Researcher: A histidine one helical turn from a pair of aspartates marks this site on a DUF2470 domain-containing protein from Actinomycetota.

The target sequence is: MSTPFTPEVVNAIKRHMNDDHSDDALLICKGLGGQPEATGATTTGVDAEAIEFAAVVGGRDVAVRVPWSTTLTERAQVRREVVRLYQEACAALGVPARGEH

The starting antibody Fv is: VH: EVQLVQSGAEVKKPGESLKISCKGSGYTFTRHRFGWVRQMPGKGLEWMGDIRPYDSLTTYSEKFKVQVTISADKSISTAYLQWSSLKASDTAMYYCARRDYSLLSDLLYAFDYWGQGTLVTVSS VL: DIVMTQTPLSLSVTPGQPASISCRSSQSLVDDFFGTGLHWYLQKPGQSPQLLIYKVSNRFSGVPDRFSGSGSGTDFTLKISRVEAEDVGVYYCSQKTDAPYTFGQGTKVEIK

This is the structural model for those sequences.
């Protein structure tokens, strides 16, 4: 039984996002996830419809779910959609994308 | 072009301190992590740790965690590897190498560019 | 720690002939966000290592197409379809799935 979002794939995506991109996840939560006061973010899930975060707001975790632009059928689409969400969040917040100086 | 230029060879005695450097140019320094890799004479490559210069987030190999300090000064695009007290067993070639961590890059985790190496000789 | 085991440790090749290097990991290299973090480096005599193949099978910029990588899970292979004099050196596989990031012992490739 094979799907693009097996537990192994989901855990790998979570690990990548949390190891190197927690600051980017925070911007997504602030700009697109309705949590402008968030001070931290952890990626908690990924499925064909959305990416999920735990945003730290006022010292508590707030669940945030940000939908993809389409239903995803391949894991390669996840990176492209995360990049899109990140860029949109930066635009919504009026900040430059991190790593583009 | 992307260049990583390391400080020159060092000849030291046991017990002395040392700080070697790796200066990056030709790219945005804060977009990459810097790793340090040891190669003992006639031996293979060992990852020692790396640093994210943007906020100085540092990850160490457990083997090297208490033996060295990794740091960076992003204002001069430079990463450092430092010993407080050298041992003869620290005699080796030390390479710096960069890896990307940007969401906008496809080169996940690979060390794409390497410095020329710094030979450290500790003897007496 | 994930142990990376290369075979052979030394390889002597007639120019123009193929070469094949095996890399085995002590546990499965679970895919990262965009693939398996299994990379190949070449250290030519007297030089720094250089990236050759990243994520199992992707050639880095400037790497000739006679180099190819393959494999999955725990078993990976680097192939050189026609060995040239400039290919001499020590080849290392590496993993970056779990810290500490580890390298194979190296495979020395020589021309005979």

Modeller: All structures and binding effects here are computed, not measured. Numbering is sequential along each chain. H: and L: mark the antibody's heavy and light chains, and target residues have no prefix. Each variant is built on the reference, the best design so far, and replaces it only by improving on it.

Researcher: Rate H:L103H in CDR-H3 with L:D31T in CDR-L1: helps, hurts, or neutral?

Modeller: Hurts predicted binding. Neither this variant nor the start docks reliably, so contacts cannot say why.

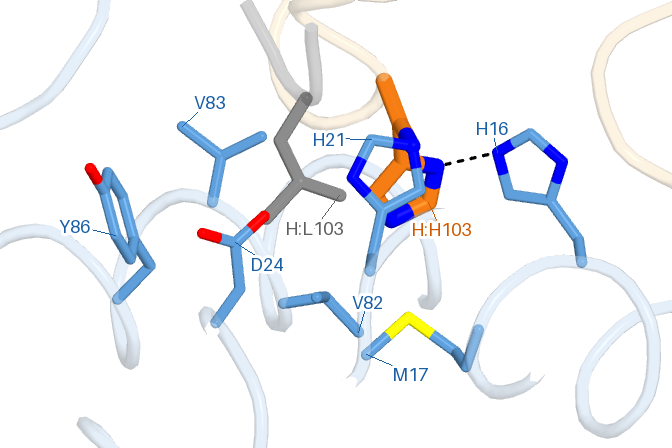
H:L103H is shown with the old side chain gray, the new one orange and target residues, including His21 and Val82, blue. These views use one predicted model apiece and draw its polar contacts as dashes; the text goes by what most predictions agree on, which may be fewer bonds.

Researcher: Does L:A99L in CDR-L3 retain, exceed, or fall short of the reference's binding?

Modeller: Retains it, as modelled. With the larger side chain, the antibody's placement remains uncertain.

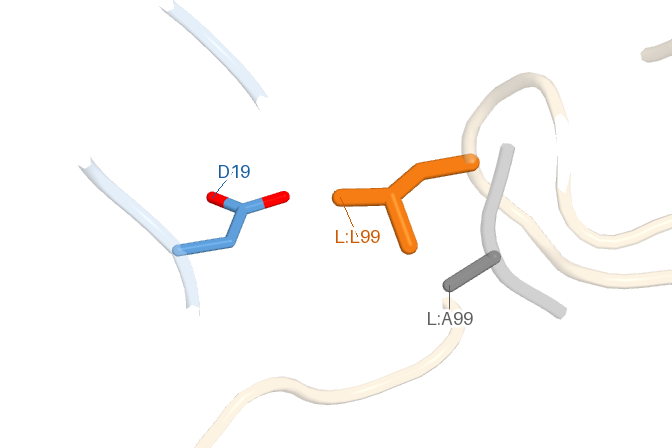
L:A99L is shown with Asp19.

Researcher: Does H:R52S in CDR-H2 weaken or strengthen binding?

Modeller: Neither; predicted binding is steady. Removing the charge leaves the pose unresolved.

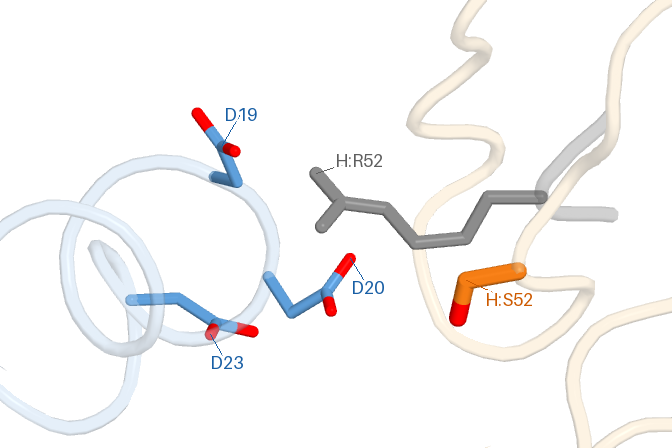
H:R52S is shown with Asp19, Asp20 and Asp23.

Researcher: How do you rate H:L103Y with L:D31L?

Modeller: The pair is predicted to hurt. There is no dependable structure to explain it, and neither substitution can be singled out.

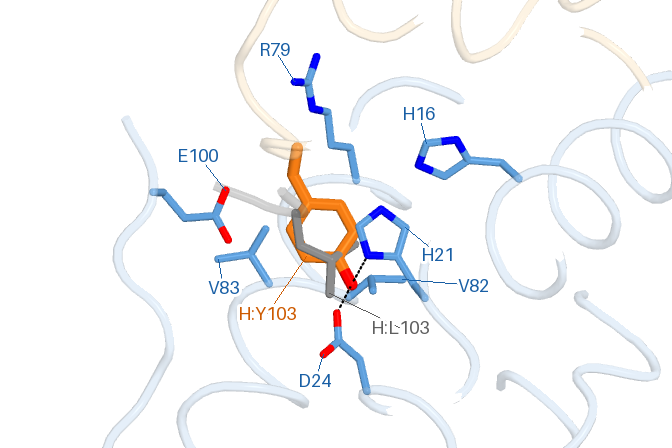
H:L103Y is shown with His21, Asp24 and Val82.

Researcher: How does H:R31N in CDR-H1 compare with the reference?

Modeller: It retains about the same computed binding, still without a settled orientation.

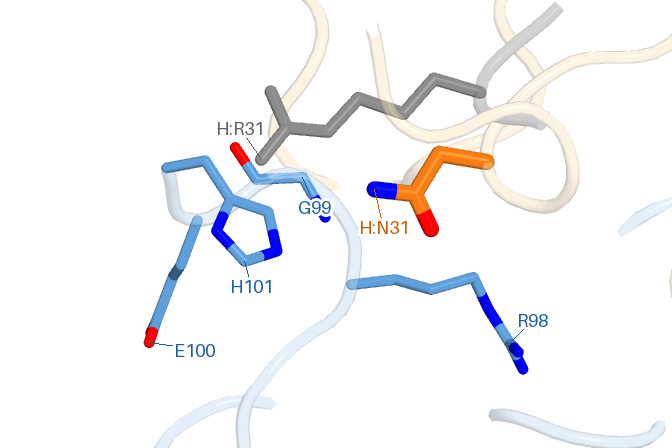
H:R31N is shown with Arg98 through His101.

Researcher: Do H:R99N and H:Y101H together, in CDR-H3, weaken or strengthen binding?

Modeller: Neither, by prediction. The interface remains too uncertain to interpret.

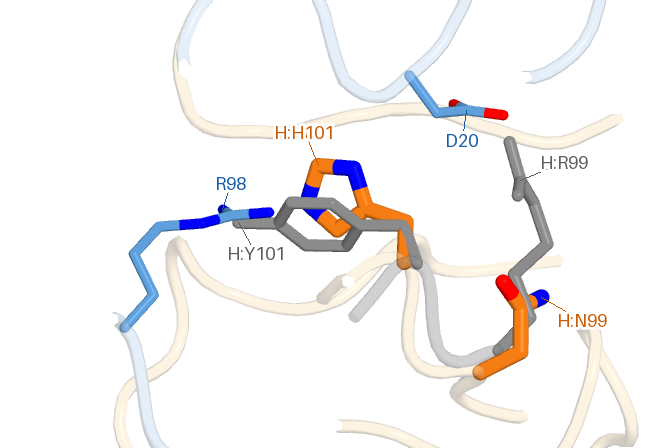
H:R99N and H:Y101H are shown with Asp20 and Arg98.

Researcher: Is L:F33T in CDR-L1 helpful, harmful, or neutral?

Modeller: Neutral for predicted binding. A pose does emerge, with threonine against Ile13 and Val78, but the start remains the reference.

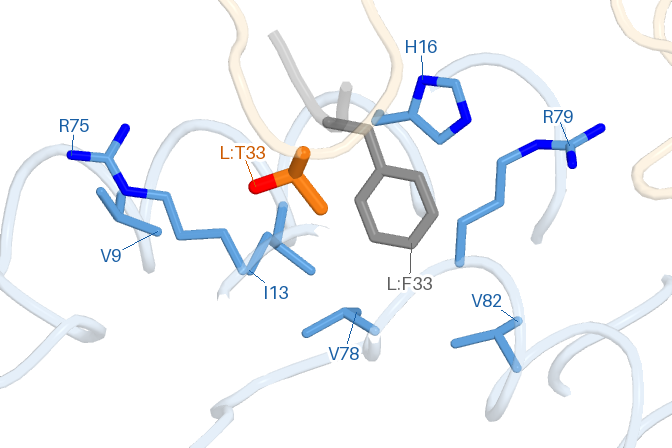
L:F33T is shown with Ile13, His16 and Val78.

Researcher: Does H:L108D in CDR-H3 match, exceed, or fall short of the reference?

Modeller: Exceeds it in predicted binding, and becomes the reference. The leucine had no reliable placement, whereas aspartate hydrogen-bonds to His16. A polar partner for that histidine plausibly helps settle the complex.

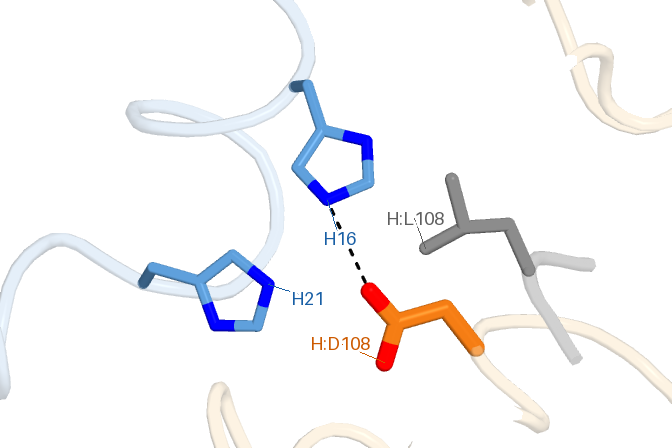
H:L108D is shown with His16 and His21.

Researcher: Does H:R33H in CDR-H1 weaken or strengthen binding?

Modeller: Weakens it greatly, as modelled. Arginine forms a salt bridge with Asp20; with histidine, the whole pose becomes uncertain. Shorter and mostly uncharged, histidine probably cannot sustain that bridge.

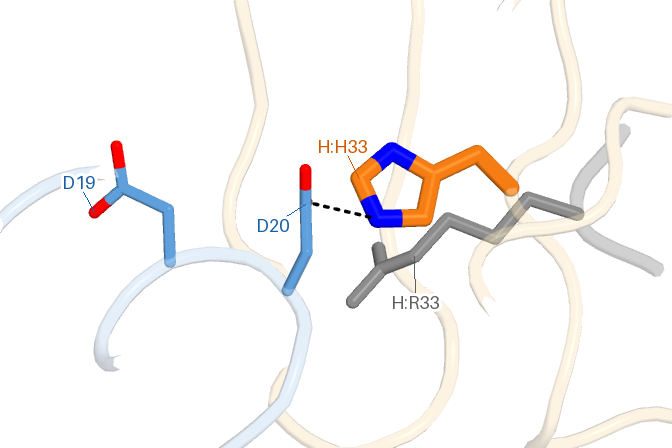
H:R33H is shown with Asp19 and Asp20.

Researcher: Rate L:D32E in CDR-L1.

Modeller: It hurts predicted binding. Aspartate nestles against Ala12, Ile13 and His16 and hydrogen-bonds to the histidine. Glutamate only grazes Ala12 and His16, and L:Val30 loses contact with Ala12. The charge is unchanged, so the extra length seems to spoil the fit.

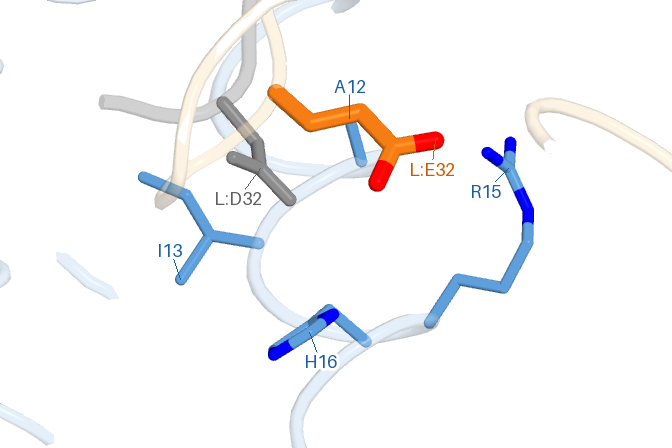
L:D32E is shown with Ala12, Ile13 and His16.

Researcher: Does H:R33K retain, exceed, or fall short of the reference's binding?

Modeller: Exceeds it, by prediction, and is carried forward. Lysine keeps the Asp20 salt bridge and adds a hydrogen bond to the Asp19 backbone. Taken with the histidine result, this suggests the acidic pair suits a long, positive side chain.

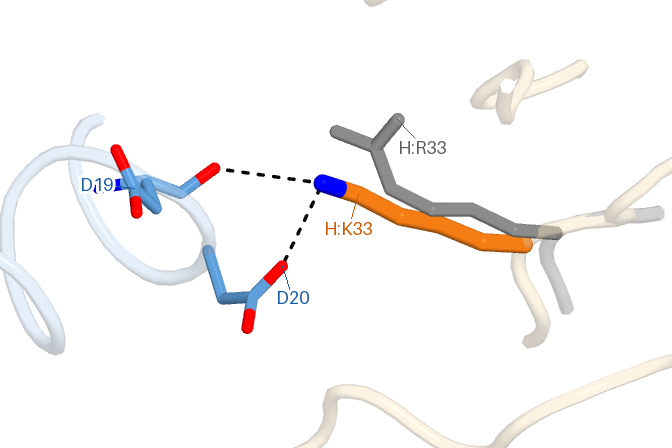
H:R33K is shown with Asp19 and Asp20.

Researcher: Does L:D31P with L:F33E weaken or strengthen binding?

Modeller: Strengthens it, as computed, and both join the reference. Proline rests against Arg75, replacing aspartate's salt bridge. Phenylalanine touched Phe5, Val9, Ile13, Arg75 and Val78; glutamate keeps Ile13 and Val78, reaches Arg79 and hydrogen-bonds to His16.

L:Asp32 gains a backbone hydrogen bond with Arg75. Lost are the hydrogen bonds from H:Leu103 to Arg79 and H:Tyr109 to His16, and the contact of L:Phe34 with Val82. The new bonds may outweigh these, but neither substitution can take sole credit.

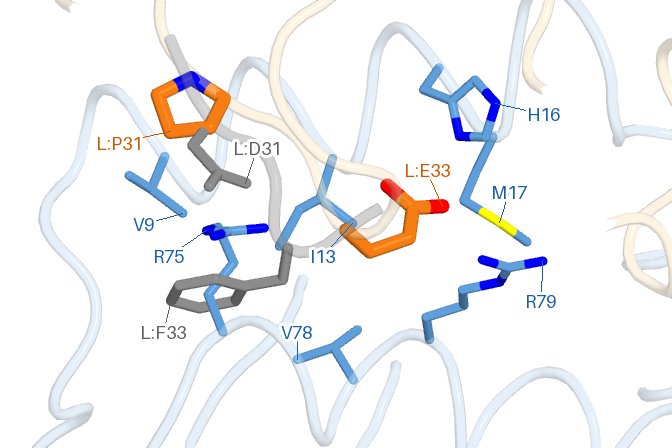
L:D31P and L:F33E are shown with His16, Arg75 and Arg79.

Researcher: Rate L:D32I: helps, hurts, or neutral?

Modeller: Hurts predicted binding badly. Isoleucine still meets Ala12 and His16 but loses Ile13 and the Arg75 bond. L:Glu33 also lets go of His16, and the salt bridge from H:Asp106 to Arg79 disappears. A branched, nonpolar residue may shift the loop and its neighbours.

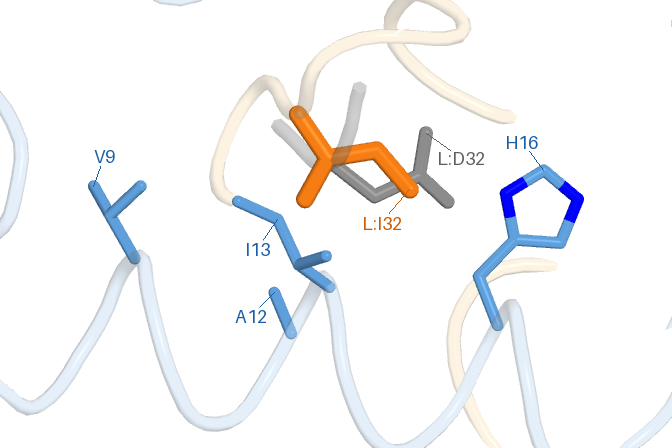
L:D32I is shown with Ala12, Ile13 and His16.

Researcher: Where does H:H32F in CDR-H1 stand against the reference?

Modeller: It retains the predicted binding and is not adopted. Neither ring makes lasting contact with the target.

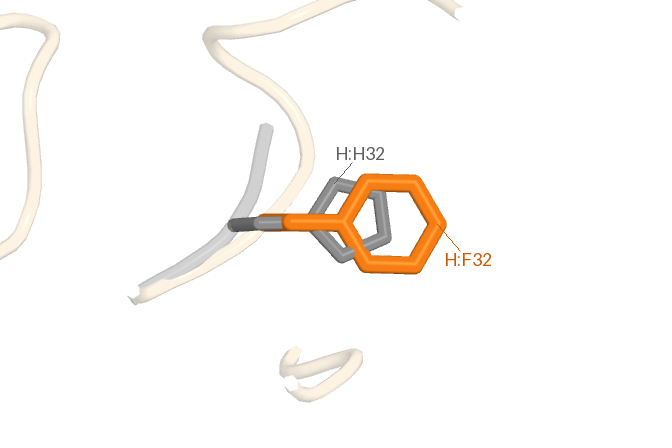
H:H32F is shown with no target residue near enough to draw.

Researcher: Does H:Y109R in CDR-H3 with L:D98Q in CDR-L3 weaken or strengthen binding?

Modeller: Strengthens it, as modelled, and both are kept. Arginine lies against His16 as tyrosine did, and adds salt bridges to Asp19 and Asp20. Glutamine stays against Arg15 without aspartate's salt bridge. H:Leu103 regains its Arg79 bond and L:Phe34 meets His21, while H:Leu104 leaves Gln87 and L:Lys96 loses its Asp20 bridge. Engaging both aspartates may help, though the substitutions' effects are not separated.

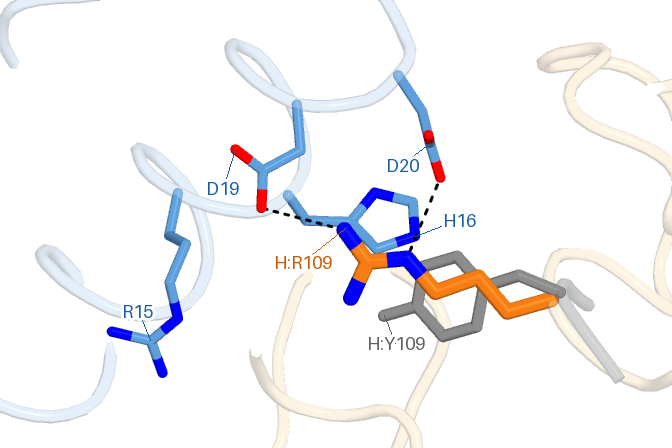
H:Y109R is shown with His16, Asp19 and Asp20.

Researcher: How do you rate H:S102G with H:L103W, both in CDR-H3?

Modeller: They hurt predicted binding severely. Glycine drops serine's faint contacts. Tryptophan keeps leucine's His21, Val82 and Arg79 contacts, trades Tyr86 for Met17 and Val83, and hydrogen-bonds to His21 and Asp24. Yet H:Arg109 loses its salt bridges and H:Tyr101 leaves Asp20. Added bulk, added flexibility or both may pull the loop off the acidic patch.

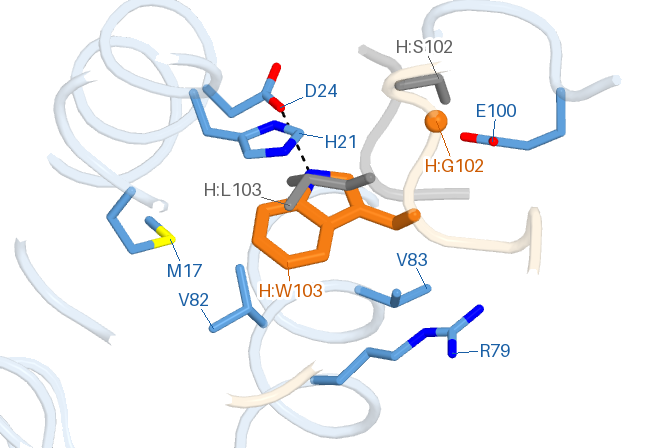
H:S102G and H:L103W are shown with His21, Asp24 and Val82.

Researcher: Does H:D108S with L:E33L match, exceed, or fall short of the reference?

Modeller: Falls short in computed binding. Both carboxylates hydrogen-bonded to His16. Serine only brushes it, and leucine keeps Met17, Val78 and Arg79 but leaves His16 and Ile13. H:Asp106 trades its Arg79 bridge for a His16 bond, approaching the like-charged Asp20. H:Ser105 loses its Arg79 bond, and L:Asp32 its Ile13 contact. Removing the histidine's partners seems to disturb both loops.

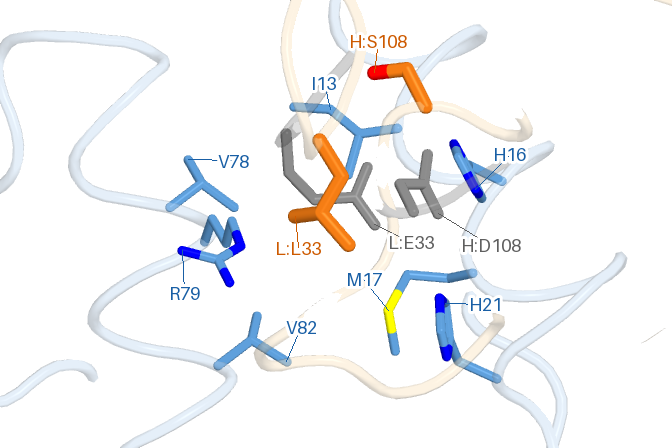
H:D108S and L:E33L are shown with His16, Val78 and Arg79.

Researcher: Does H:S105F in CDR-H3 with L:D32E weaken or strengthen binding?

Modeller: Weakens it sharply, by prediction. Serine had a backbone hydrogen bond with Arg79, and aspartate with Arg75; now no trustworthy pose remains. L:D32E hurt alone in an earlier reference, so it probably contributes, but phenylalanine's share is unknown.

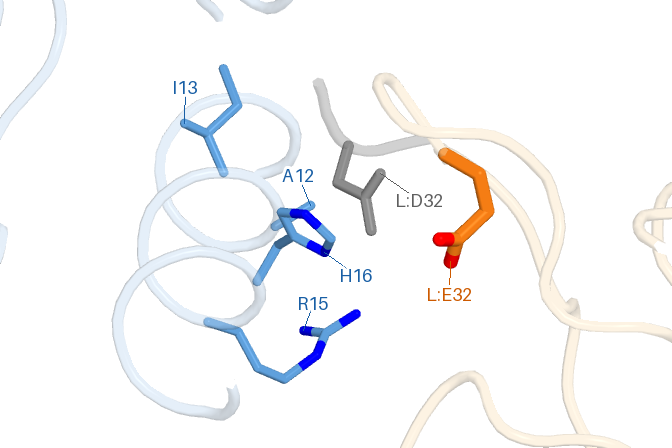
L:D32E is shown with Ala12, Ile13, Arg15 and His16.

Researcher: Which design is best overall?

Modeller: The one carrying H:R33K, H:L108D, H:Y109R, L:D31P, L:F33E and L:D98Q. It has a confidently modelled interface and is predicted to bind far better than the start.

Its sequence is: VH: EVQLVQSGAEVKKPGESLKISCKGSGYTFTRHKFGWVRQMPGKGLEWMGDIRPYDSLTTYSEKFKVQVTISADKSISTAYLQWSSLKASDTAMYYCARRDYSLLSDLDRAFDYWGQGTLVTVSS VL: DIVMTQTPLSLSVTPGQPASISCRSSQSLVPDEFGTGLHWYLQKPGQSPQLLIYKVSNRFSGVPDRFSGSGSGTDFTLKISRVEAEDVGVYYCSQKTQAPYTFGQGTKVEIK

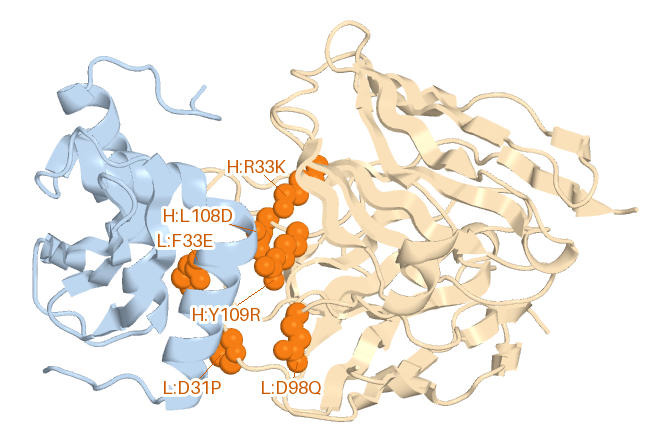
The whole complex is shown with the target pale blue, the binder pale orange and side chains that differ from the start as orange spheres.

Researcher: What does this target want from a binder?

Modeller: The predictions favor carboxylates beside His16, supplied by H:Asp108 and L:Glu33, and long positive side chains over the acidic patch: H:Lys33 and H:Arg109 at Asp19 and Asp20. H:Arg99 and H:Arg52 also bridge to Asp20 and Asp23 respectively, though variants replacing them are neutral in the poorly placed start.

Arg79 is held by backbone hydrogen bonds from H:Leu103 through H:Ser105 and a salt bridge from H:Asp106. Leucine seems to suit the surface around His21, Val82 and Tyr86, since every variant with a ring replacing H:Leu103 fares worse, although each carries a second substitution. In CDR-L1, the short L:Asp32 is favored against Ala12, Ile13 and His16.

The predictions argue against glutamate or isoleucine in place of L:Asp32, histidine in place of H:Lys33, removing H:Asp108 and L:Glu33 together, and gaining local contacts at the cost of the salt bridges to Asp19 and Asp20.